# A minibinder against a histidine-centered site on a maestro family protein

A histidine sat near the middle of this site, between a largely nonpolar helical patch and a proline-bearing loop. It belonged to the target, maestro heat-like repeat-containing protein family member 6 from Longirostres. All structures and binding outcomes here were computed by a structure prediction model, and none came from an assay.

Target sequence: MDKQSMRMYVLKSLVSLFFHLEDVNPKVSKSSWDTLFTAAALLGWTEIQPLIQRKETWKICEWLLMRNRRRADDFLIESLVYIESPQDPIREAAVRFIGLAARQIEDQNEEKLHKLCSILNDLLLDQKPSVSTLASQTLLILKVTWNQPAAGCTLGTLFTACLTFCRGV

Starting minibinder: NDDDEDDERRRRRRLKNLHSLDNFKEAVEDKLRLEKEYYEALKKYPADSPEVKRARQRYVLAIKELFIFIKAALQ

The two are predicted to dock like this:
């Protein structure tokens, strides 16, 4: 058995484990919390053990994203299936996760921005107000942070950023 | 039904070898497939229907299997 390949595949499964913390089925959510605690112990992630015991879901999420910044694109792609979840808490968690994971993306480009905005725009019509409100907030933050020109930029750079941003203006 | 028996047979086979990367990958794929089937059942049928209850049960079993593989992979 290749333990390193198995551990890397566990990292690919973390998104699924994370979202089932919010599962409305109490047997599933409890099993997800127990599994996360066991996995953190086996991985030597002692920093998140108190967070898991207190069920501080979003502090756990931020820690996982910071620890695994190079997987941010993969985490984001893996989360997209959960935006269609019929479970409101999981769907809301997916919108919040997208916002957090997007901040960790190193290669922020127009193609990725367009795709993320398209997904979030569809969620503006979500029947659950907490989901649609969070999607709106996430969309605004994403457009501002990914398209802001750097201080001291040239007119050419500013013009390019403005054209990219005009899809949201 | 025949799909339920096939799923259960494959799950039992996978659970006999928790250190197989191929079995772990199959468990992930199975969970994603059954999750999608559960979502589709909720669109077609009432939430308390036999169809939704069956799809939910299969989905829950797939999640539990995935968690078993995650823990085993870290041993």
């Amino acid at each position: 058995m290749d333990k390193q390949s198995m551990r890397m595949y566990v990292l690919k499964s973390l998104v699924s484990l994370f979202f089932h913390l919010e599962d409305v089925n109490p047997k599933v959510s409890k099993s997800s919390w127990d599994t996360l605690f066991t996995a953190a112990a086996l991985l030597g992630w002692t920093e998140i053990q108190p967070l898991i015991q207190r069920k501080e879901t979003w502090k756990i999420c931020e820690w996982l994203l910071m620890r695994n910044r190079r997987r941010a694109d993969d985490f984001l792609i893996e989360s997209l299936v959960y935006i269609e979840s019929p479970q409101d808490p999981i769907r809301e968690a997916a919108v919040r996760f997208i916002g957090l994971a997007a901040r960790q993306i190193e290669d922020q480009n127009e193609e990725k921005l367009h795709k993320l905005c398209s997904i979030l725009n569809d969620l503006l019509l979500d029947q659950k107000p907490s989901v649609s409100t969070l999607a709106s907030q996430t969309l605004l933050i994403l457009k501002v942070t990914w398209n802001q020109p750097a201080a001291g930029c040239t007119l050419g750079t500013l013009f390019t950023a403005c054209l990219t941003f005009c899809r949201g203006v | 039904n025949d799909d339920d028996e096939d799923d259960e047979r494959r799950r039992r086979r996978r659970l006999k070898n928790l250190h197989s990367l191929d079995n772990f990958k199959e468990a992930v794929e199975d969970k994603l497939r059954l999750e999608k089937e559960y979502y589709e059942a909720l669109k077609k049928y009432p939430a308390d229907s036999p169809e939704v209850k069956r799809a939910r049960q299969r989905y829950v079993l797939a999640i539990k299997e995935l968690f078993i593989f995650i823990k085993a992979a870290l041993q």

The binder's second helix ran from target Met6 and Tyr9, past that histidine, His20, to Pro86. Its third helix lay across target Val28, Thr35 and Leu42. Each trial mutated the baseline, the best binder up to that point.

## The target's first helix and N-terminus

Trial 1 made L66R in the binder's third helix, where leucine had grazed target Ser13 and Ser16. The mutation was predicted to be very damaging. The model could no longer place the binder reliably, perhaps because a long, charged side chain was hard to accommodate between the helices.

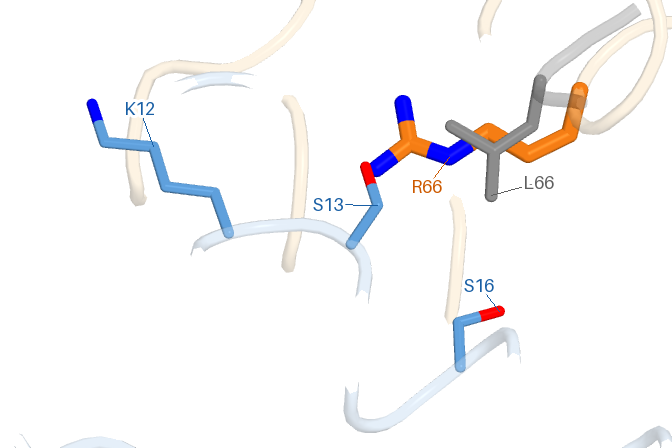
L66R, with the old side chain in gray, the new one in orange and target Lys12, Ser13 and Ser16 in blue. In every panel, a dashed line is a polar contact in that particular model; the discussion ignores those that don't recur across predictions.

In trial 2, F24M replaced a second-helix ring that rested on target Met6, Tyr9 and Val10. The modelled interaction got weaker. Methionine kept the same partners, so the contacts did not explain the loss, though a rigid ring may have suited this particular pose better.

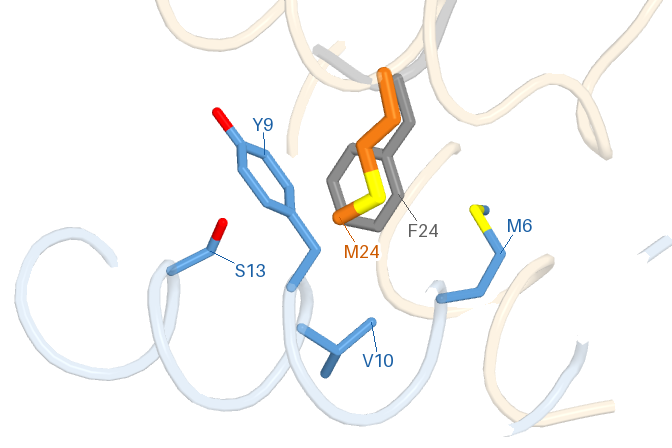
F24M beside target Met6, Tyr9, Val10 and Ser13.

Trial 3 introduced H19E in a binder loop, where histidine lay against target Met1. The calculation disfavored it. Glutamate found no lasting partner, and binder Leu42, Ile63 and Lys71 lost contact with target Pro86, His20 and Thr35, respectively. The loop may therefore have helped seat both helices. The starting design remained the baseline.

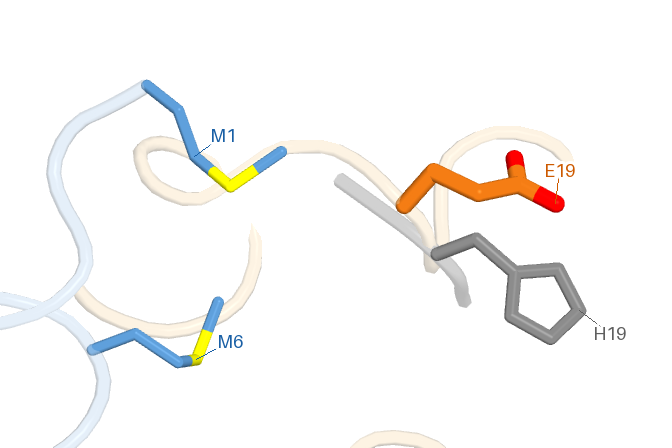
H19E near target Met1 and Met6.

## Beside target His20

Trial 4 shortened an acidic side chain on the second helix with E35D; the glutamate had only brushed target His20 and Tyr82. This design was predicted to bind better and became the baseline. Aspartate made just a glancing contact with target Tyr82, which left the gain without a clear structural explanation.

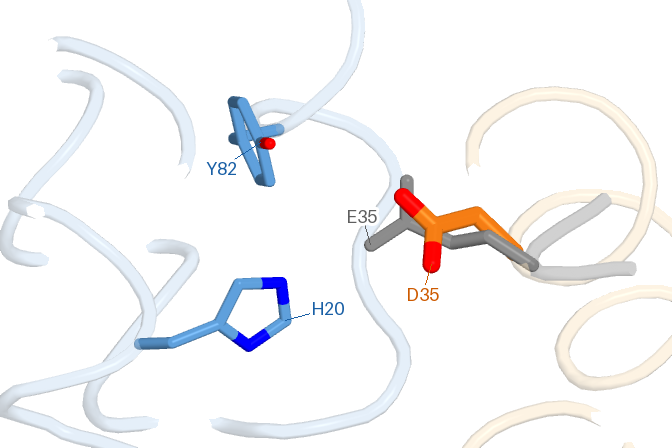
E35D with target His20 and Tyr82.

## The binder's loop and C-terminal end

Trial 5 placed L18D in the binder loop, at a leucine that lightly touched target Met6. Predicted binding diminished sharply. Aspartate held no stable contact, and binder Leu74 came away from target Arg7. So small an original contact hardly accounted for the loss, and the charge may instead have disturbed the loop's conformation.

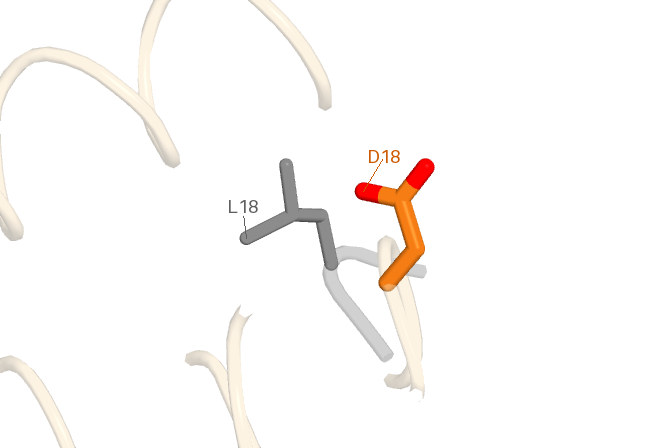
L18D, with no target residue close enough to be drawn.

In trial 6, K71Q changed a third-helix lysine that lay along target Thr35 and Thr38. The mutant was predicted to bind worse. Glutamine retained both contacts and added a hydrogen bond to Thr35, which possibly failed to make up for losing lysine's charge or longer aliphatic stem.

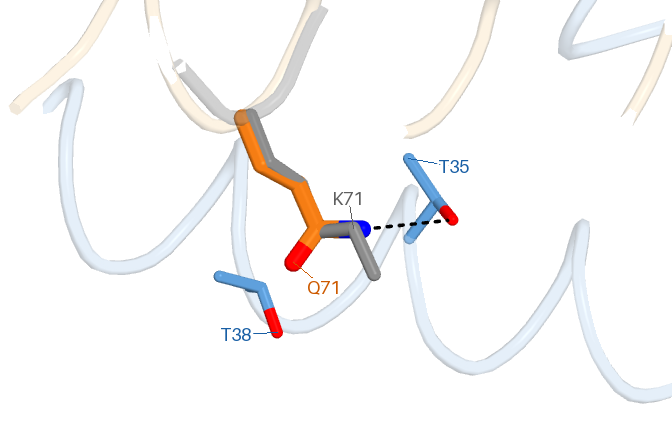
K71Q against target Thr35 and Thr38.

Trial 7 tested L74M at the end of the same helix, where leucine nestled among target Arg7, Val10, Ala39, Leu42 and Leu43. The calculation strongly disfavored it, leaving the E35D design as the baseline. Methionine touched target Thr38, Ala39 and Leu42 but gave up the rest. Branched leucine probably bridged the two target helices better.

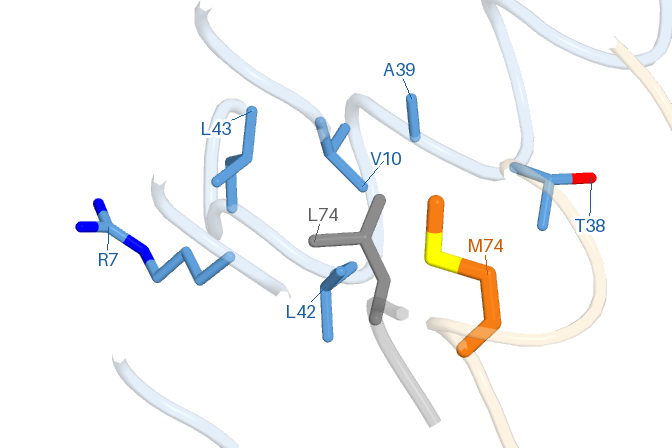
L74M among target Arg7, Val10, Thr38, Ala39, Leu42 and Leu43.

## The middle of the interface

Trial 8 made K31M on the second helix, where lysine had leaned on target His20 and hydrogen-bonded to both it and Tyr82. The mutation was predicted to boost binding and joined E35D in the baseline.

Methionine settled against target Ser13, and the binder shifted its pose. Binder Asp35 gained a hydrogen bond to target Ser16, and binder Leu21 reached target Met1 and Ser5. Meanwhile, binder Tyr59 lost its hydrogen bonds to target Asp23 and Gln87, and binder Ile63 left His20. A neutral side chain may have avoided the cost of burying a charge while letting Asp35 engage the polar center.

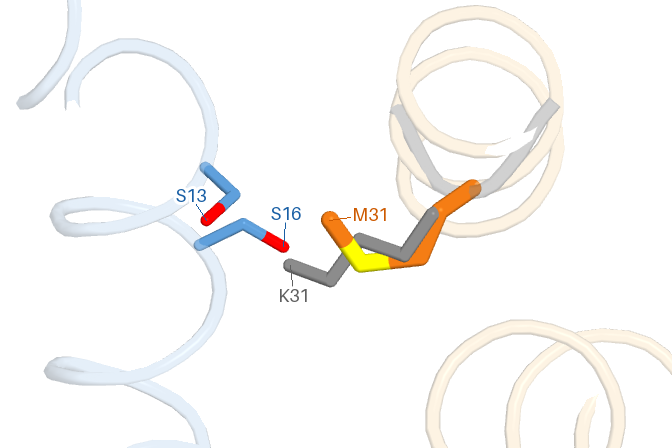
K31M near target Ser13 and Ser16, with the old binder laid onto the new pose.

## Along the binder's second helix

In trial 9, F24Y added a hydroxyl to the ring contacting target Met6, Tyr9 and Val10. It was predicted to be tolerated, and the baseline stood. Tyrosine stayed on Met6 and Tyr9 and hydrogen-bonded to the Met6 backbone, but no longer reached Val10. With small rearrangements elsewhere, the gains and losses apparently cancelled.

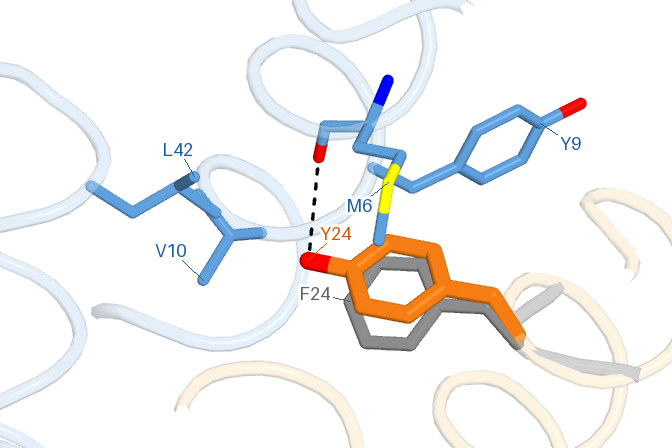
F24Y with target Met6, Tyr9, Val10 and Leu42.

Trial 10 applied Y39E to a tyrosine that covered target Glu84, Ser85 and Pro86 and hydrogen-bonded to the Val81 backbone. Predicted binding stayed about level, and the mutation was not kept. Glutamate touched target His20 and hydrogen-bonded to Ser85, while binder Lys43 picked up target Glu84, plausibly compensating for the ring.

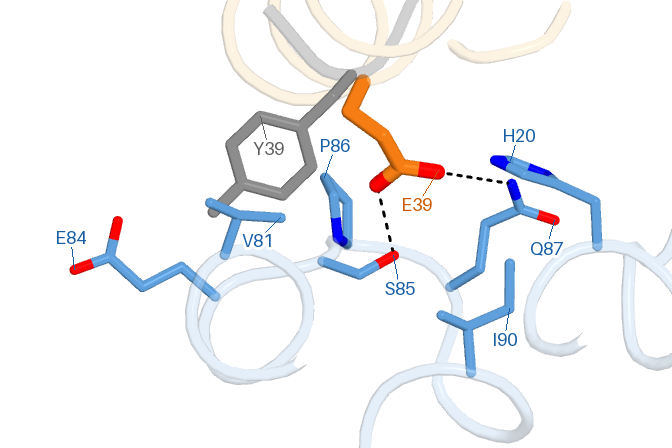
Y39E near target His20, Val81, Glu84, Ser85 and Pro86.

Trial 11 made D35I, at an aspartate that by then hydrogen-bonded to target Ser16, His20 and Tyr82 and rested against the Tyr82 ring. The modelled interaction became much weaker, so aspartate stayed. Isoleucine touched His20, but its side chain could form none of those bonds. Binder Tyr38 also lost target Asp23, and binder Tyr39 its bond to target Val81. Depriving the polar cluster of its partner was the likely cause.

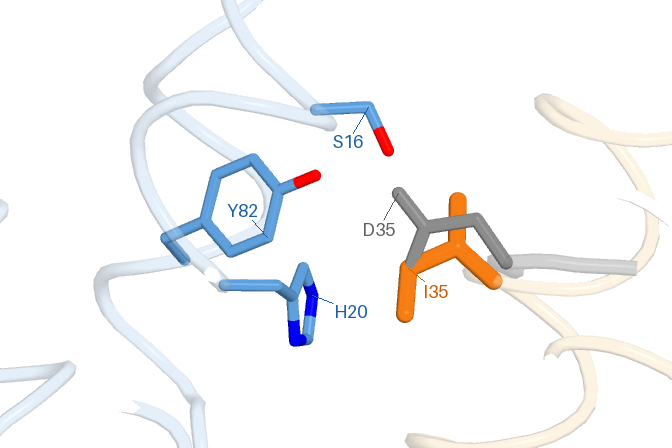
D35I facing target Ser16, His20 and Tyr82.

In trial 12, L21W enlarged a residue lying on target Met1, Ser5 and Met6. The calculation showed no real preference, and leucine was retained. Tryptophan added target Tyr9 to those contacts, and binder Glu29 gained a hydrogen bond to Tyr9 and a salt bridge with target Lys12. Packing lost at target Leu17, Tyr82 and Pro86 may have offset these additions.

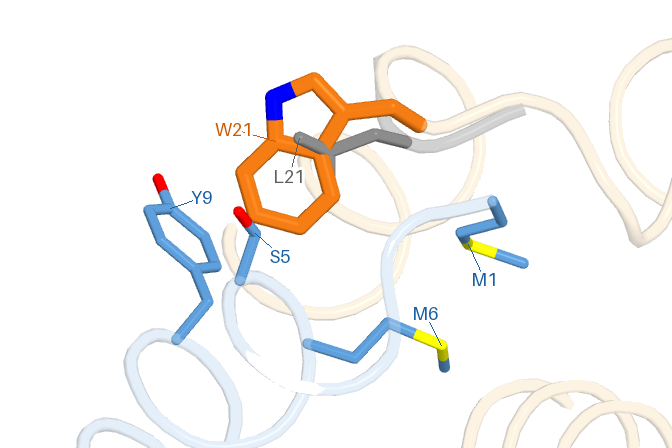
L21W over target Met1, Ser5, Met6 and Tyr9.

## Between target Ser13 and Thr35

Trial 13 tried L66I on the third helix, where leucine skimmed target Ser13 and Thr35 in the shifted pose. The swap was predicted to be neutral and was not carried forward. Isoleucine sat more firmly on Thr35. Together with the arginine result, this suggested that a compact nonpolar residue fitted here, with its exact branching mattering little.

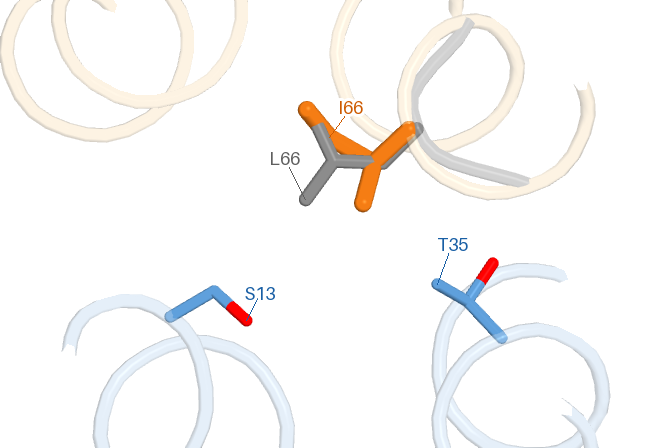
L66I with target Ser13 and Thr35.

## The two flanks of the site

Trial 14 used Y39N to replace the binder ring that spanned target Glu84 to Pro86 and bonded to the Val81 backbone. Modelled binding was essentially unchanged, as was the baseline. Asparagine only brushed Val81, Ser85 and Pro86, but binder Lys43 met target Glu84 and binder Leu66 met target Thr35, perhaps making up the difference.

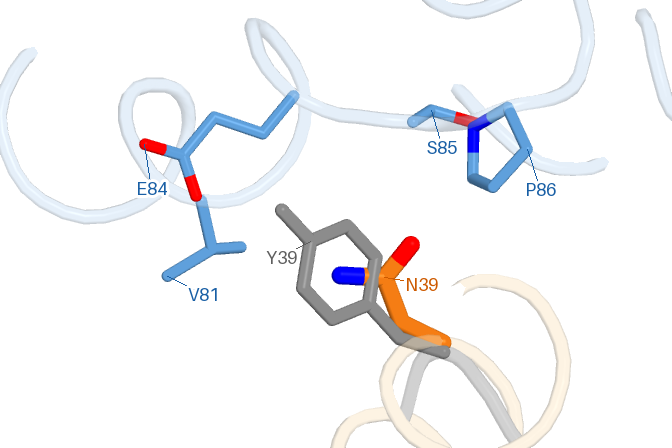
Y39N beside target Val81, Glu84, Ser85 and Pro86.

In trial 15, L21V shrank the binder leucine that contacted target Met1, Ser5 and Met6. The design was predicted to bind about as well and did not replace the baseline. Valine rested on target Asp2 and Ser5. This edge seemed open enough to accept nonpolar side chains of quite different sizes.

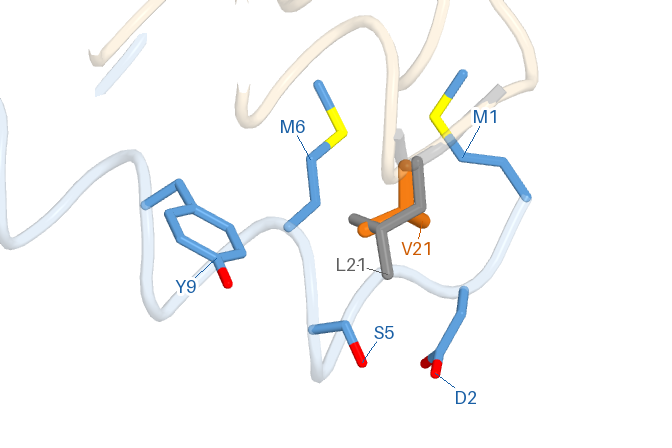
L21V near target Met1, Asp2, Ser5, Met6 and Tyr9.

Trial 16 made Y39S, again removing the tyrosine that engaged target Val81, Glu84, Ser85 and Pro86. The calculation neither favored nor disfavored it, and tyrosine stayed. Serine scarcely reached Pro86, while binder Lys43 once more met target Glu84. The ring thus appeared dispensable despite its extensive contacts.

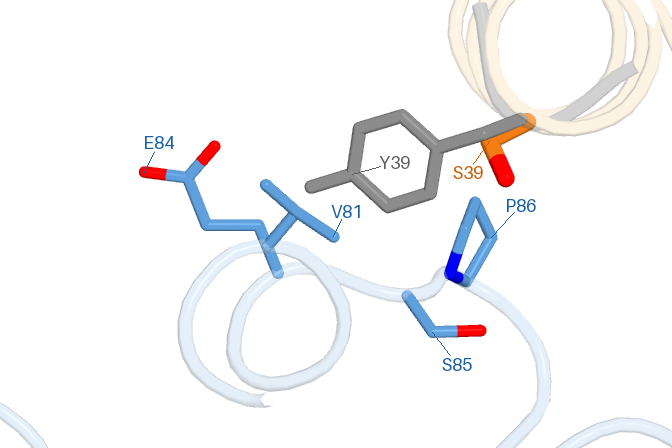
Y39S with target Val81, Glu84, Ser85 and Pro86.

Trial 17 repeated F24M on the baseline carrying K31M and E35D, where phenylalanine still touched target Met6, Tyr9 and Val10. This time it was predicted to be tolerated, though it was not adopted. Methionine kept only Met6, and binder Ile63 lost target Leu17, but binder Leu66 and Ala73 gained target Thr35 and Leu42, respectively. The shifted pose may have depended less on the ring.

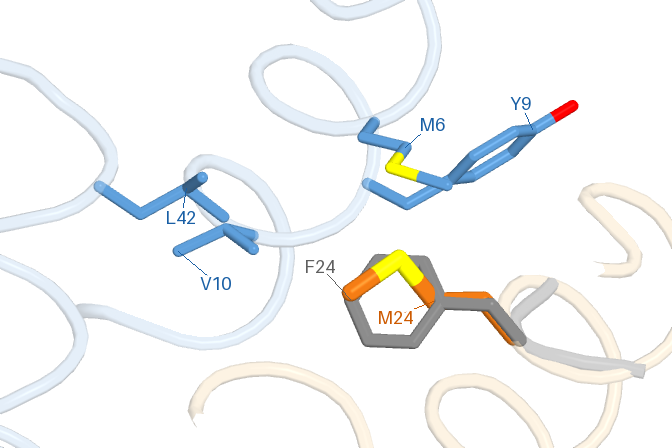
F24M beside target Met6, Tyr9, Val10 and Leu42.

## The whole interface

The best design carried E35D and K31M and was predicted to bind far better than the start.

Final sequence: NDDDEDDERRRRRRLKNLHSLDNFKEAVEDMLRLDKEYYEALKKYPADSPEVKRARQRYVLAIKELFIFIKAALQ

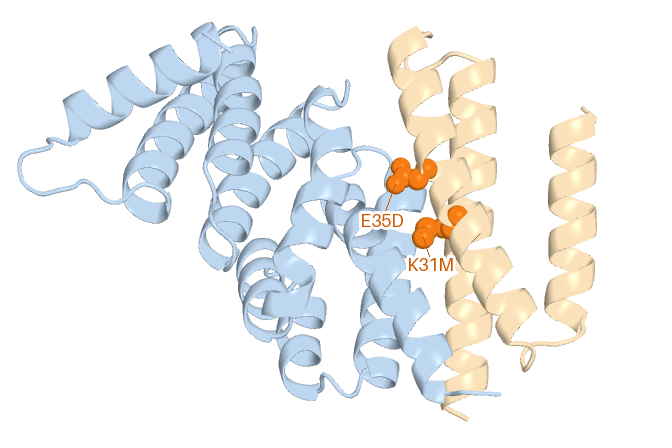
The final complex, with the target in pale blue, the binder in pale orange and the changed side chains, Met31 and Asp35, as orange spheres.

At the center, the predictions favored a short hydrogen-bonding side chain, binder Asp35, facing target Ser16, His20 and Tyr82. One turn away, they preferred neutral Met31 to lysine. On the nonpolar patch around target Leu42, they favored leucine at binder position 74, along with Lys71 near target Thr38 and leucine or isoleucine at position 66. Binder Ile63, Phe67 and Ile70 also lined this face but were never varied.

The flanks were more permissive in the calculation. Binder position 21 accepted small or large nonpolar residues, position 39 accepted smaller polar ones, and position 24 accepted tyrosine or methionine in the final pose, although phenylalanine was the safer choice across poses.

The predictions argued against isoleucine at binder position 35, arginine at 66, acidic residues at loop positions 18 and 19, glutamine at 71 and methionine at 74. All but the first were tested only before the pose shifted, and F24M showed that a mutation's computed effect could depend on that context.